# Substitutions in a nanobody against an ArsR-type helix-turn-helix protein

The starting design was a nanobody of 124 residues, set against an HTH arsR-type domain-containing protein, or possibly one domain of it. Every structure and outcome here was computed, and nothing was measured.

Target sequence: MASRTSSPLVHPDTDDLDLFKIMSALTDETRLTIVVTLSVSPGLACSGFTQDVTASVLTRHFRVLREAGLIRQHDVGTRRFNTLRKEDLDQRFPGLLDLVLKESVGRVEPYVNAESA

Starting nanobody: QVQLQESGGGLVQAGGSLKLSCTASGLTSSIYAMGWFRQIARKKREFVASIHVKYNVKNYLDSVKGRFIISRDDAKNTLYLQMNSLKPEDTAVYYCAASRSVGRPVEPEYYDYWGQGTQVTVSS

Folding the sequences together gives this model.
Amino acid sequence: MASRTSSPLVHPDTDDLDLFKIMSALTDETRLTIVVTLSVSPGLACSGFTQDVTASVLTRHFRVLREAGLIRQHDVGTRRFNTLRKEDLDQRFPGLLDLVLKESVGRVEPYVNAESA
Amino acid sequence: QVQLQESGGGLVQAGGSLKLSCTASGLTSSIYAMGWFRQIARKKREFVASIHVKYNVKNYLDSVKGRFIISRDDAKNTLYLQMNSLKPEDTAVYYCAASRSVGRPVEPEYYDYWGQGTQVTVSS
């Protein structure tokens, strides 16, 4: 997914993070794979995600993750970069992100596998 | 309760190579990431390279990409850093680190276990 030079990104404050919204965002295999990918390749731009889904579908998945508070997005020029909000999630829900990531081993594979190995 | 022991540091001429080793012992099944960090006196530890123990995804500091190679021997619980084309600015104490946590492979504060460090000195 390519970054756009358009409207500003809105992220929930840490105090407003909602467990149900986070769990709902993680129950999708594509979104779980995005989160796992960011856990091993921090700060990856949207264009760094190789997948079978269309650009518009991928954009929606990133929006769901951002609005749930799992990722933070920021733009540099025309590229949009993504990071896990690990510090915020650990503060609000200690242990949750770690449990999700550890239990995902063997369930999903990060997108940046072959060339990075 | 993981113990890390580095070896392989020393003095080398610019353009030379060194291979660092780090042997892990104790409850090593709890480790999800390992990495190398370096420190010049009175500065914060700088990320050099990391590897995810299960996925084998590697991350490198931009200034060492193409010169340094991180690898791991699972059977020996040993982490390596092959350092090629060394420059004087690579001079530092190099630390092996391991983490029970995931999601921040380049941040030193997310590593739980640290070795004692090994000095690498690159002379011009």

Numbering is sequential along each chain, with no antibody scheme applied.

The binder's CDR2 lay on a largely nonpolar patch. Its Y55 packed against target V36, V40, V105, E109 and P110 and hydrogen-bonded to the backbone of target V108. Around it, binder H52 touched target V40, binder K54 touched target V105, and binder V57 rested on target V40 and V112. Binder N59 hydrogen-bonded to the backbone of target V40.

CDR3 met a more charged surface. Binder R100 and V102 used their backbones to bond with target K102 and K86, respectively, while binder S101 bonded to target K86 and D98. Binder R104 and Y110 both engaged target K86 and E87, and binder P105 sat on target P42. From CDR1, Y32 packed against target K102.

Each step made substitutions in the incumbent, the best design up to that point, and was judged against it.

## Step 1: R104P and Y110A

With R104P and Y110A, the nanobody was likely a poorer binder than the incumbent. In CDR3, R104 had formed a salt bridge with target E87, packed on target K86 and bonded to the backbone of target L84. Proline, with no charge or hydrogen-bond donor, lay against target S39 and V40 instead. Y110 had packed on target K86 and E87 and bonded to the latter, whereas alanine made no lasting contact. Giving up both links to target E87 probably hurt.

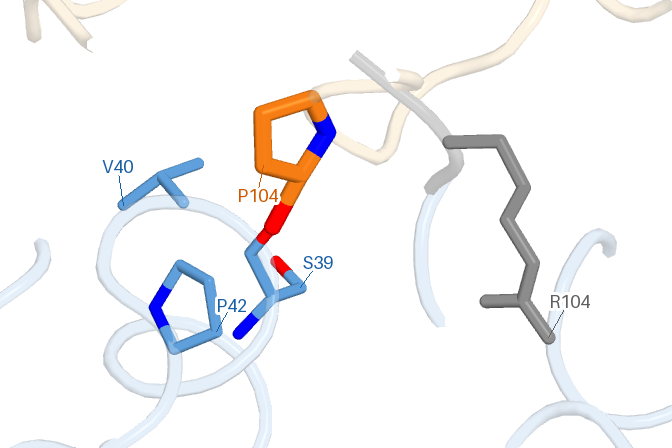
R104P near target S39, V40 and P42, with the old binder laid onto the new pose, the old side chain gray, the new one orange and target residues blue. The close-ups each come from a single predicted structure, whose polar contacts are dashed; a bond that most other predictions lack is treated as absent in the text.

## Step 2: V53L and Y110K

V53L and Y110K presumably made the binder inferior to the incumbent. CDR2 position 53 had no stable target contact as valine or leucine. At binder position 110, lysine gave up the tyrosine's contacts and put a positive charge near target K86, suggesting repulsion on top of lost packing.

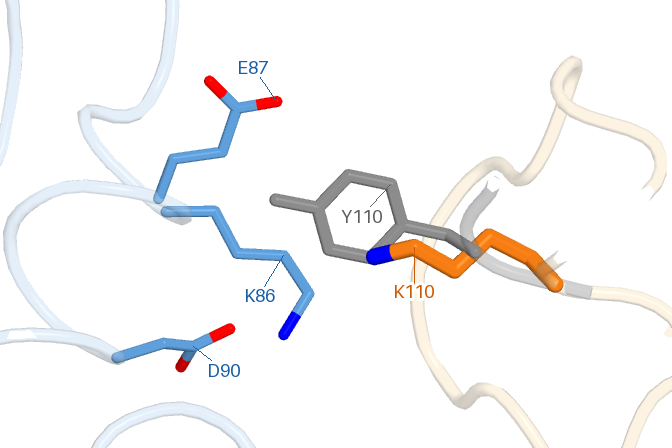
Y110K with target K86, E87 and D90.

## Step 3: Y55E and R104M

Carrying Y55E and R104M, the binder was predicted to bind far worse, and no reliable pose emerged. The old contacts offered possible reasons. Glutamate put a charge where a ring had lain among target valines, near the acidic target E109, and methionine could not renew the salt bridge to target E87.

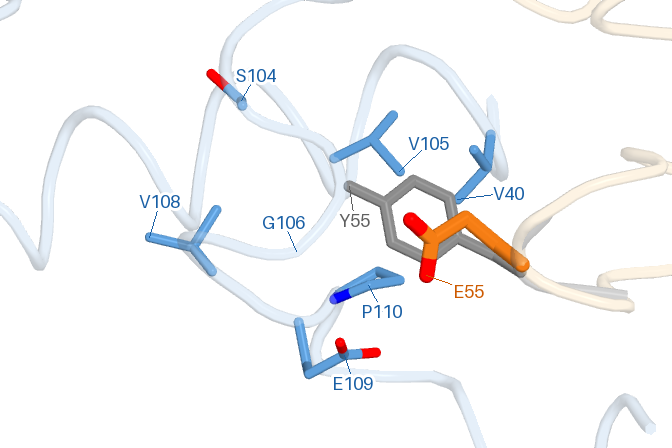
Y55E laid onto the earlier pose, near target V40, V105, E109 and P110.

## Step 4: K58T and N59S

Introducing K58T and N59S into CDR2 sharply lowered predicted affinity, leaving the binder's placement uncertain. K58 had made no steady contact, but N59 had bonded to the backbone of target V40. Serine may have been too short to reach it, though the threonine could also have contributed.

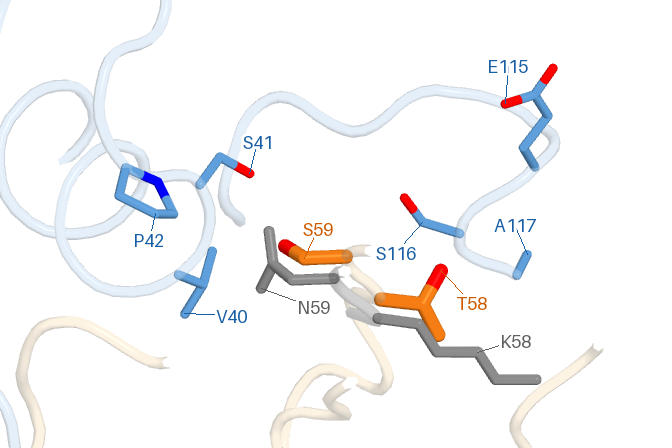
N59S and K58T with target V40, S41, P42 and E115.

## Step 5: S101N and V102R

S101N with V102R was computed to be strongly unfavorable, and the complex could not be modelled with confidence. Binder S101 had bonded to target K86 and D98, and binder V102 had packed on target L101. Larger side chains may have crowded this stretch of CDR3, with arginine also bringing positive charge toward the target's lysines.

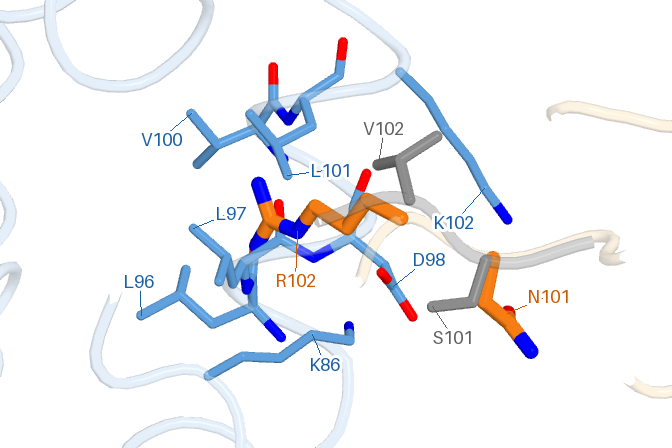
V102R and S101N laid onto the earlier pose, near target K86, D98, L101 and K102.

## Step 6: Y55F and N56R

The takeaway for Y55F and N56R was that predicted binding improved. Phenylalanine kept the ring against target V36, V105 and P110, but lost the packing on target V40 and E109 and the bond to target V108. CDR2 position 56 had no stable contact before or after, and binder S101 lost its bond to target D98.

These contacts did not explain the gain, although they suggested that the hydroxyl at binder position 55 was dispensable. Both substitutions were carried forward in the new incumbent.

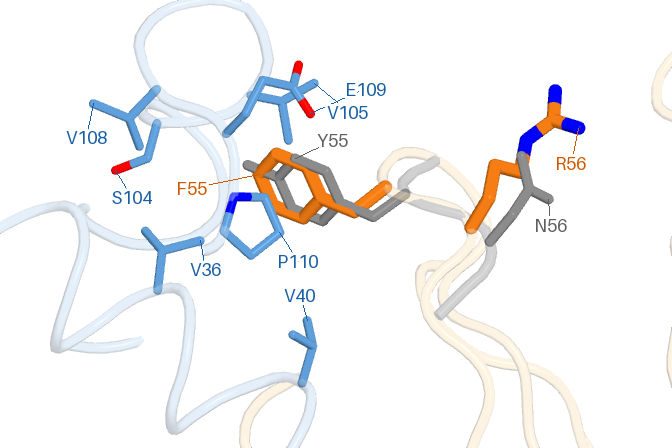
Y55F and N56R with target V36, V105, V108 and P110.

## Step 7: F55Y and Y110E

F55Y and Y110E likely gave a poorer binder than the incumbent. The restored tyrosine packed on the same target residues as phenylalanine, while glutamate at binder position 110 let go of target K86 and E87. The pose shifted, and binder N59, R100 and V102 lost hydrogen bonds. Replacing a ring with an acid near target E87 was the more plausible cause.

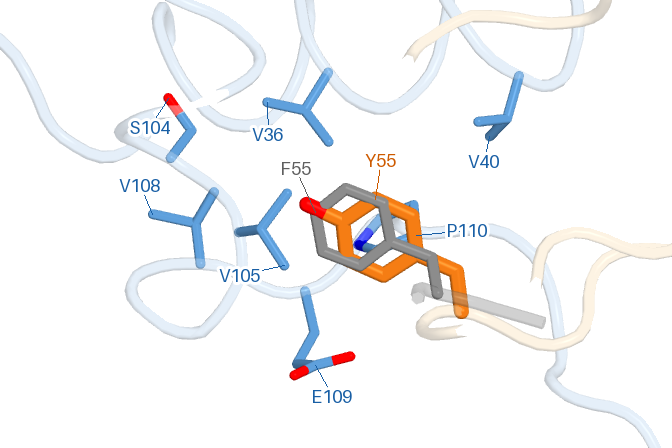
F55Y with target V36, V105 and P110.

## Step 8: N59W and Y110F

N59W and Y110F presumably left the binder far inferior, with no dependable pose. Tryptophan was a bulky replacement for the small amide that had bonded to the backbone of target V40. Phenylalanine kept a ring at position 110 but lacked the hydroxyl for bonding to target E87. Either change could have been responsible.

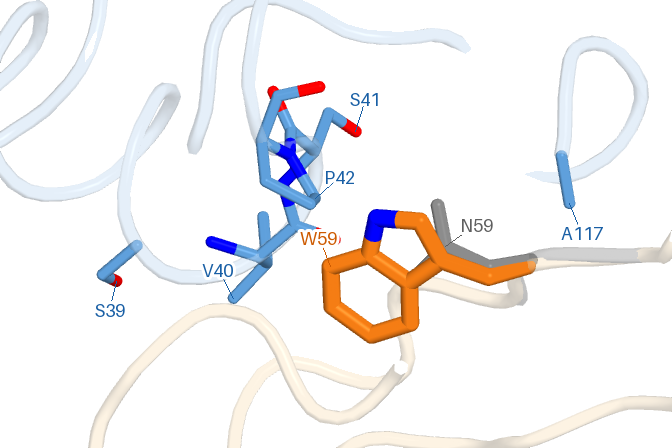
N59W laid onto the earlier pose, near target S39, V40, S41 and P42.

## Step 9: K54W and V102Q

With K54W and V102Q, the binder was expected to bind much more weakly, and its pose moved. Binder position 54 left target V105 for D98, L101 and K102, while binder position 102 left target L101 for P42, L84 and K86. Binder Y32 gained a bond to target D98, but binder N59 and R100 lost theirs. The new contacts apparently did not make up for the arrangement they displaced.

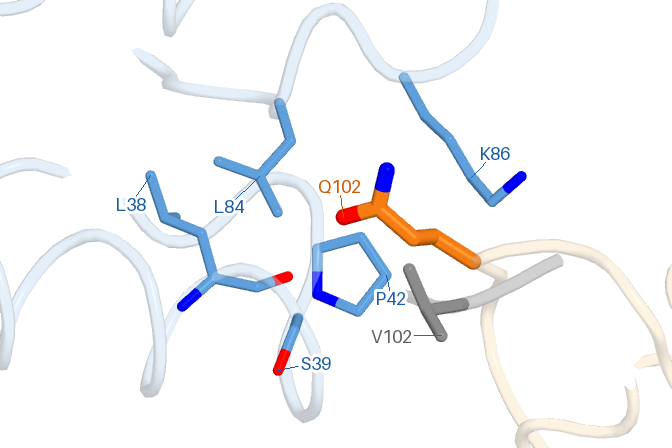
V102Q near target P42, L84 and K86, with the old binder laid onto the new pose.

## Step 10: V57R and S101R

Introducing V57R and S101R greatly reduced modelled affinity, and no convincing complex formed. Binder V57 had fitted against target V40 and V112, a nonpolar site seemingly ill suited to a long, charged side chain. Binder S101 had only grazed target K86 and D98 in this incumbent, but arginine may have been too large there, as asparagine may have been earlier.

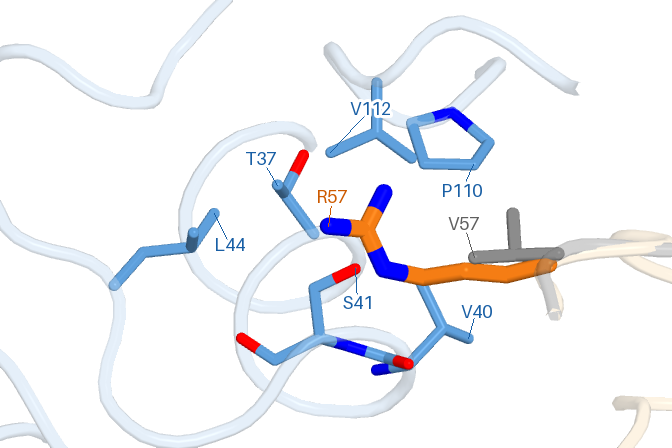
V57R laid onto the earlier pose, near target V40, P110 and V112.

## Step 11: F55Y and K58I

F55Y with K58I was predicted to be very unfavorable. Tyrosine kept the ring's contacts, added packing on target V40 and bonded to the backbone of target S104. Binder K58 had just brushed target A117, whereas isoleucine packed on target E115. Binder V102 lost its backbone bond to target K86. A nonpolar side chain may have suited the target's glutamate poorly, but the contacts hardly accounted for so large a drop.

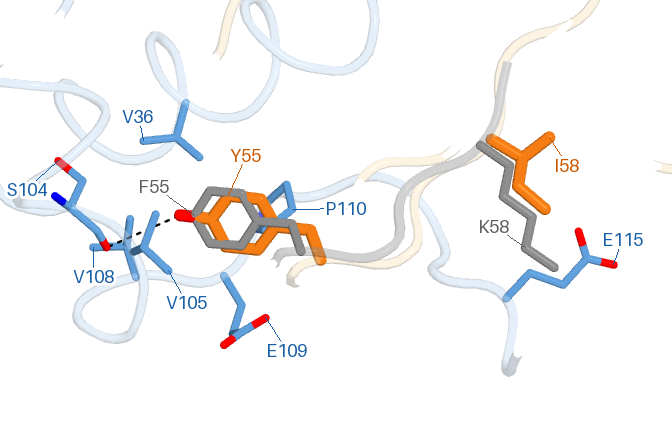
F55Y and K58I with target V36, S104, V105, P110 and E115.

## Step 12: R100S and G103D

For R100S and G103D, the upshot was that computed binding deteriorated badly, with no trustworthy pose. Binder R100 had bonded to target K102 through its backbone, which serine could in principle also do. Binder G103 had lightly touched target S39, L84 and K86. Glycine needs little room and allows unusual backbone angles, so aspartate may have distorted CDR3.

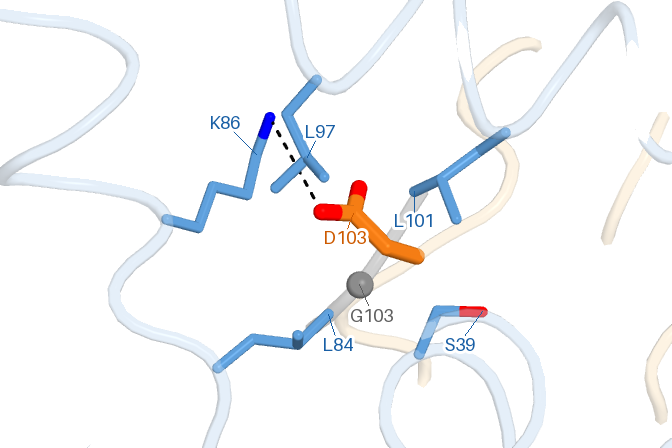
G103D with target S39, L84 and K86.

## Step 13: G103K and V106Y

G103K and V106Y likely produced a far poorer binder, which could not be placed reliably. In CDR3, V106 had packed on target P42, and tyrosine added considerable bulk there. Binder position 103 had now accompanied large losses with either charge, hinting that space or loop shape mattered more than charge, though neither change was tested alone.

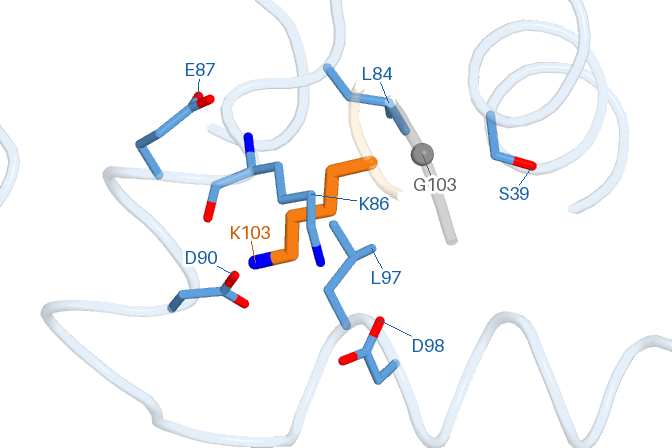
G103K laid onto the earlier pose, near target S39, L84 and K86.

## Step 14: A33I and F55Y

A33I and F55Y presumably made the binder superior to the incumbent. CDR1 position 33 had no stable target contact with either side chain. Tyrosine kept the packing on target V36, V105 and P110, added E109 and bonded to the backbone of target S104. In CDR3, S101 gained bonds to target K86 and D98, and V102 gained a backbone bond to target D98.

Isoleucine may have supported CDR3 from within the nanobody. F55Y had also appeared in losing pairs, so its effect could not be separated from its partners'. Both substitutions passed into the new incumbent.

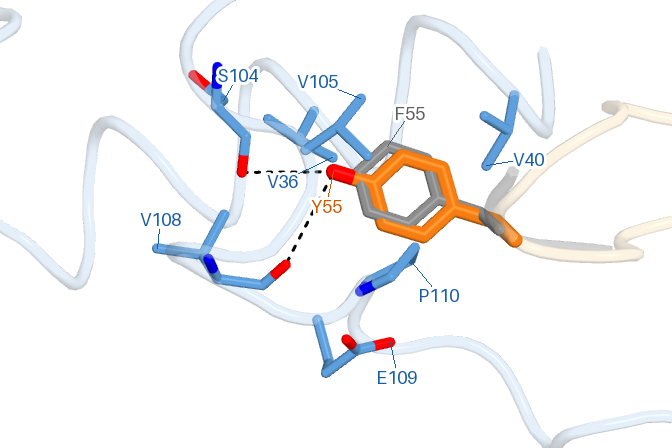
F55Y with target V36, S104, V105, E109 and P110.

## Step 15: V106L and Y110E

Carrying V106L and Y110E, the binder was predicted to bind far worse. Leucine lost the valine's faint contact with target P42, and glutamate again failed to engage target K86 and E87. The pose shifted, bringing binder R104 onto target S39, V40 and P42. Binder R100 and S101 lost hydrogen bonds, and binder K58 lost a salt bridge that the incumbent made with target E115. Binder Y110 seemed to help hold the wider interface in register.

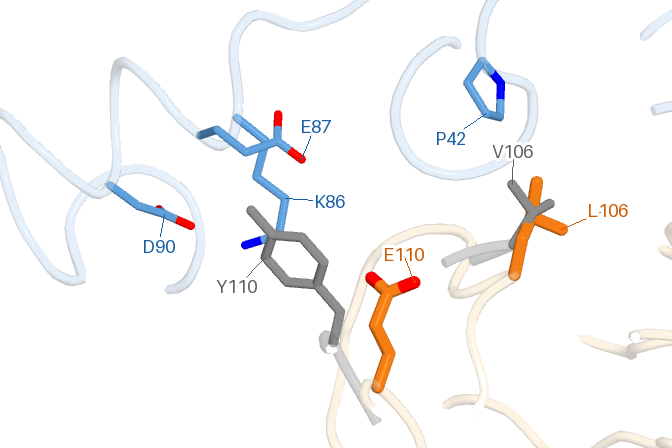
Y110E and V106L with target P42, K86, E87 and D90.

## Step 16: V53L and Y110E

Introducing V53L and Y110E lowered expected affinity steeply. Binder position 53 still made no steady contact, and position 110 lost its hold on target K86 and E87. As the pose moved, binder H52, Y55 and V57 lost contacts with target V40, S104 and V112, respectively. Y110E had now accompanied a shift and a loss with three different partners, making it the likely common cause.

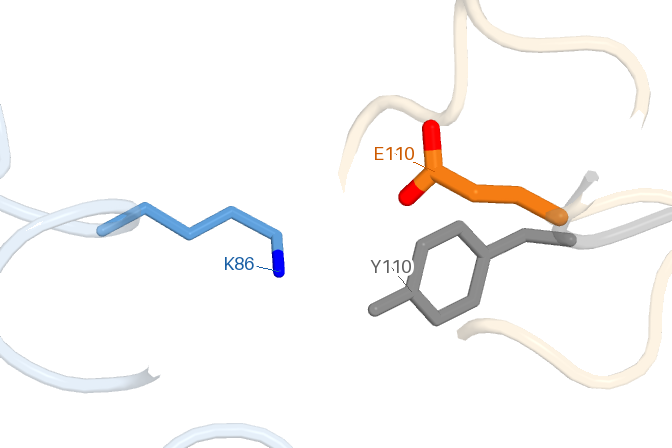
Y110E near target K86, with the old binder laid onto the new pose.

## Step 17: V106Y and Y110K

V106Y with Y110K was modelled as highly unfavorable and yielded no credible pose. Tyrosine enlarged a binder side chain that had only skimmed target P42, while lysine removed the ring from target K86 and E87 and may have repelled K86. Both substitutions had appeared in earlier losses, so the blame could not be divided.

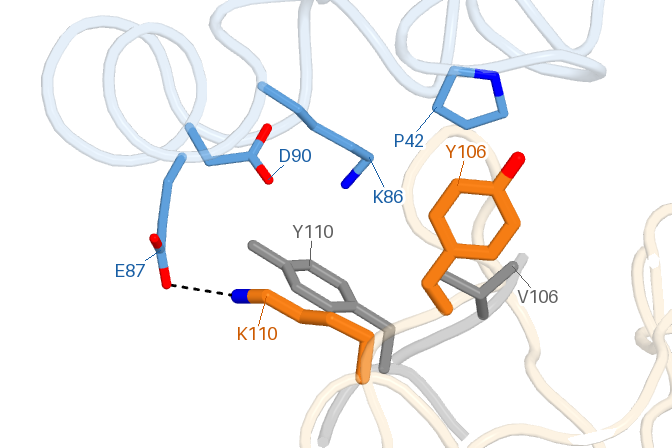
Y110K and V106Y with target P42, K86, E87 and D90.

## The resulting design

The best design overall came from step 14: QVQLQESGGGLVQAGGSLKLSCTASGLTSSIYIMGWFRQIARKKREFVASIHVKYRVKNYLDSVKGRFIISRDDAKNTLYLQMNSLKPEDTAVYYCAASRSVGRPVEPEYYDYWGQGTQVTVSS

It was predicted to bind far better than the start, with moderate confidence in the modelled interface. It differed only by A33I and N56R, since binder position 55 had returned to tyrosine. Neither new side chain had a steady target contact, so any benefit was probably indirect.

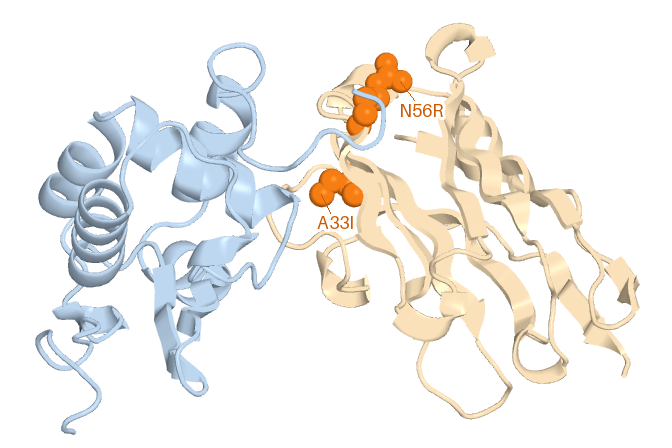
The whole final complex, with the target pale blue, the binder pale orange and the side chains that differ from the start as orange spheres.

## What this target wants from a binder

On the nonpolar patch, the predictions favored an aromatic ring at binder position 55, either tyrosine or phenylalanine, against target V36, V105 and P110. They also favored keeping binder V57 on target V40 and V112, the small amide of binder N59 at the backbone of target V40, and binder K58 within reach of target E115.

At target K86 and E87, they favored binder R104 for its salt bridge and binder Y110 for its ring and hydroxyl. Every variant that replaced Y110 fared worse. The nearby CDR3 residues appeared best kept compact, with binder S101 hydrogen-bonding, V102 packing on target L101 and K102, and G103 allowing a close approach.

Because substitutions came in pairs, these preferences remained inferences. The predictions argued against charge at binder positions 55 and 57, added bulk at 101 to 103 or 106, and loss of the side chains that held target E87.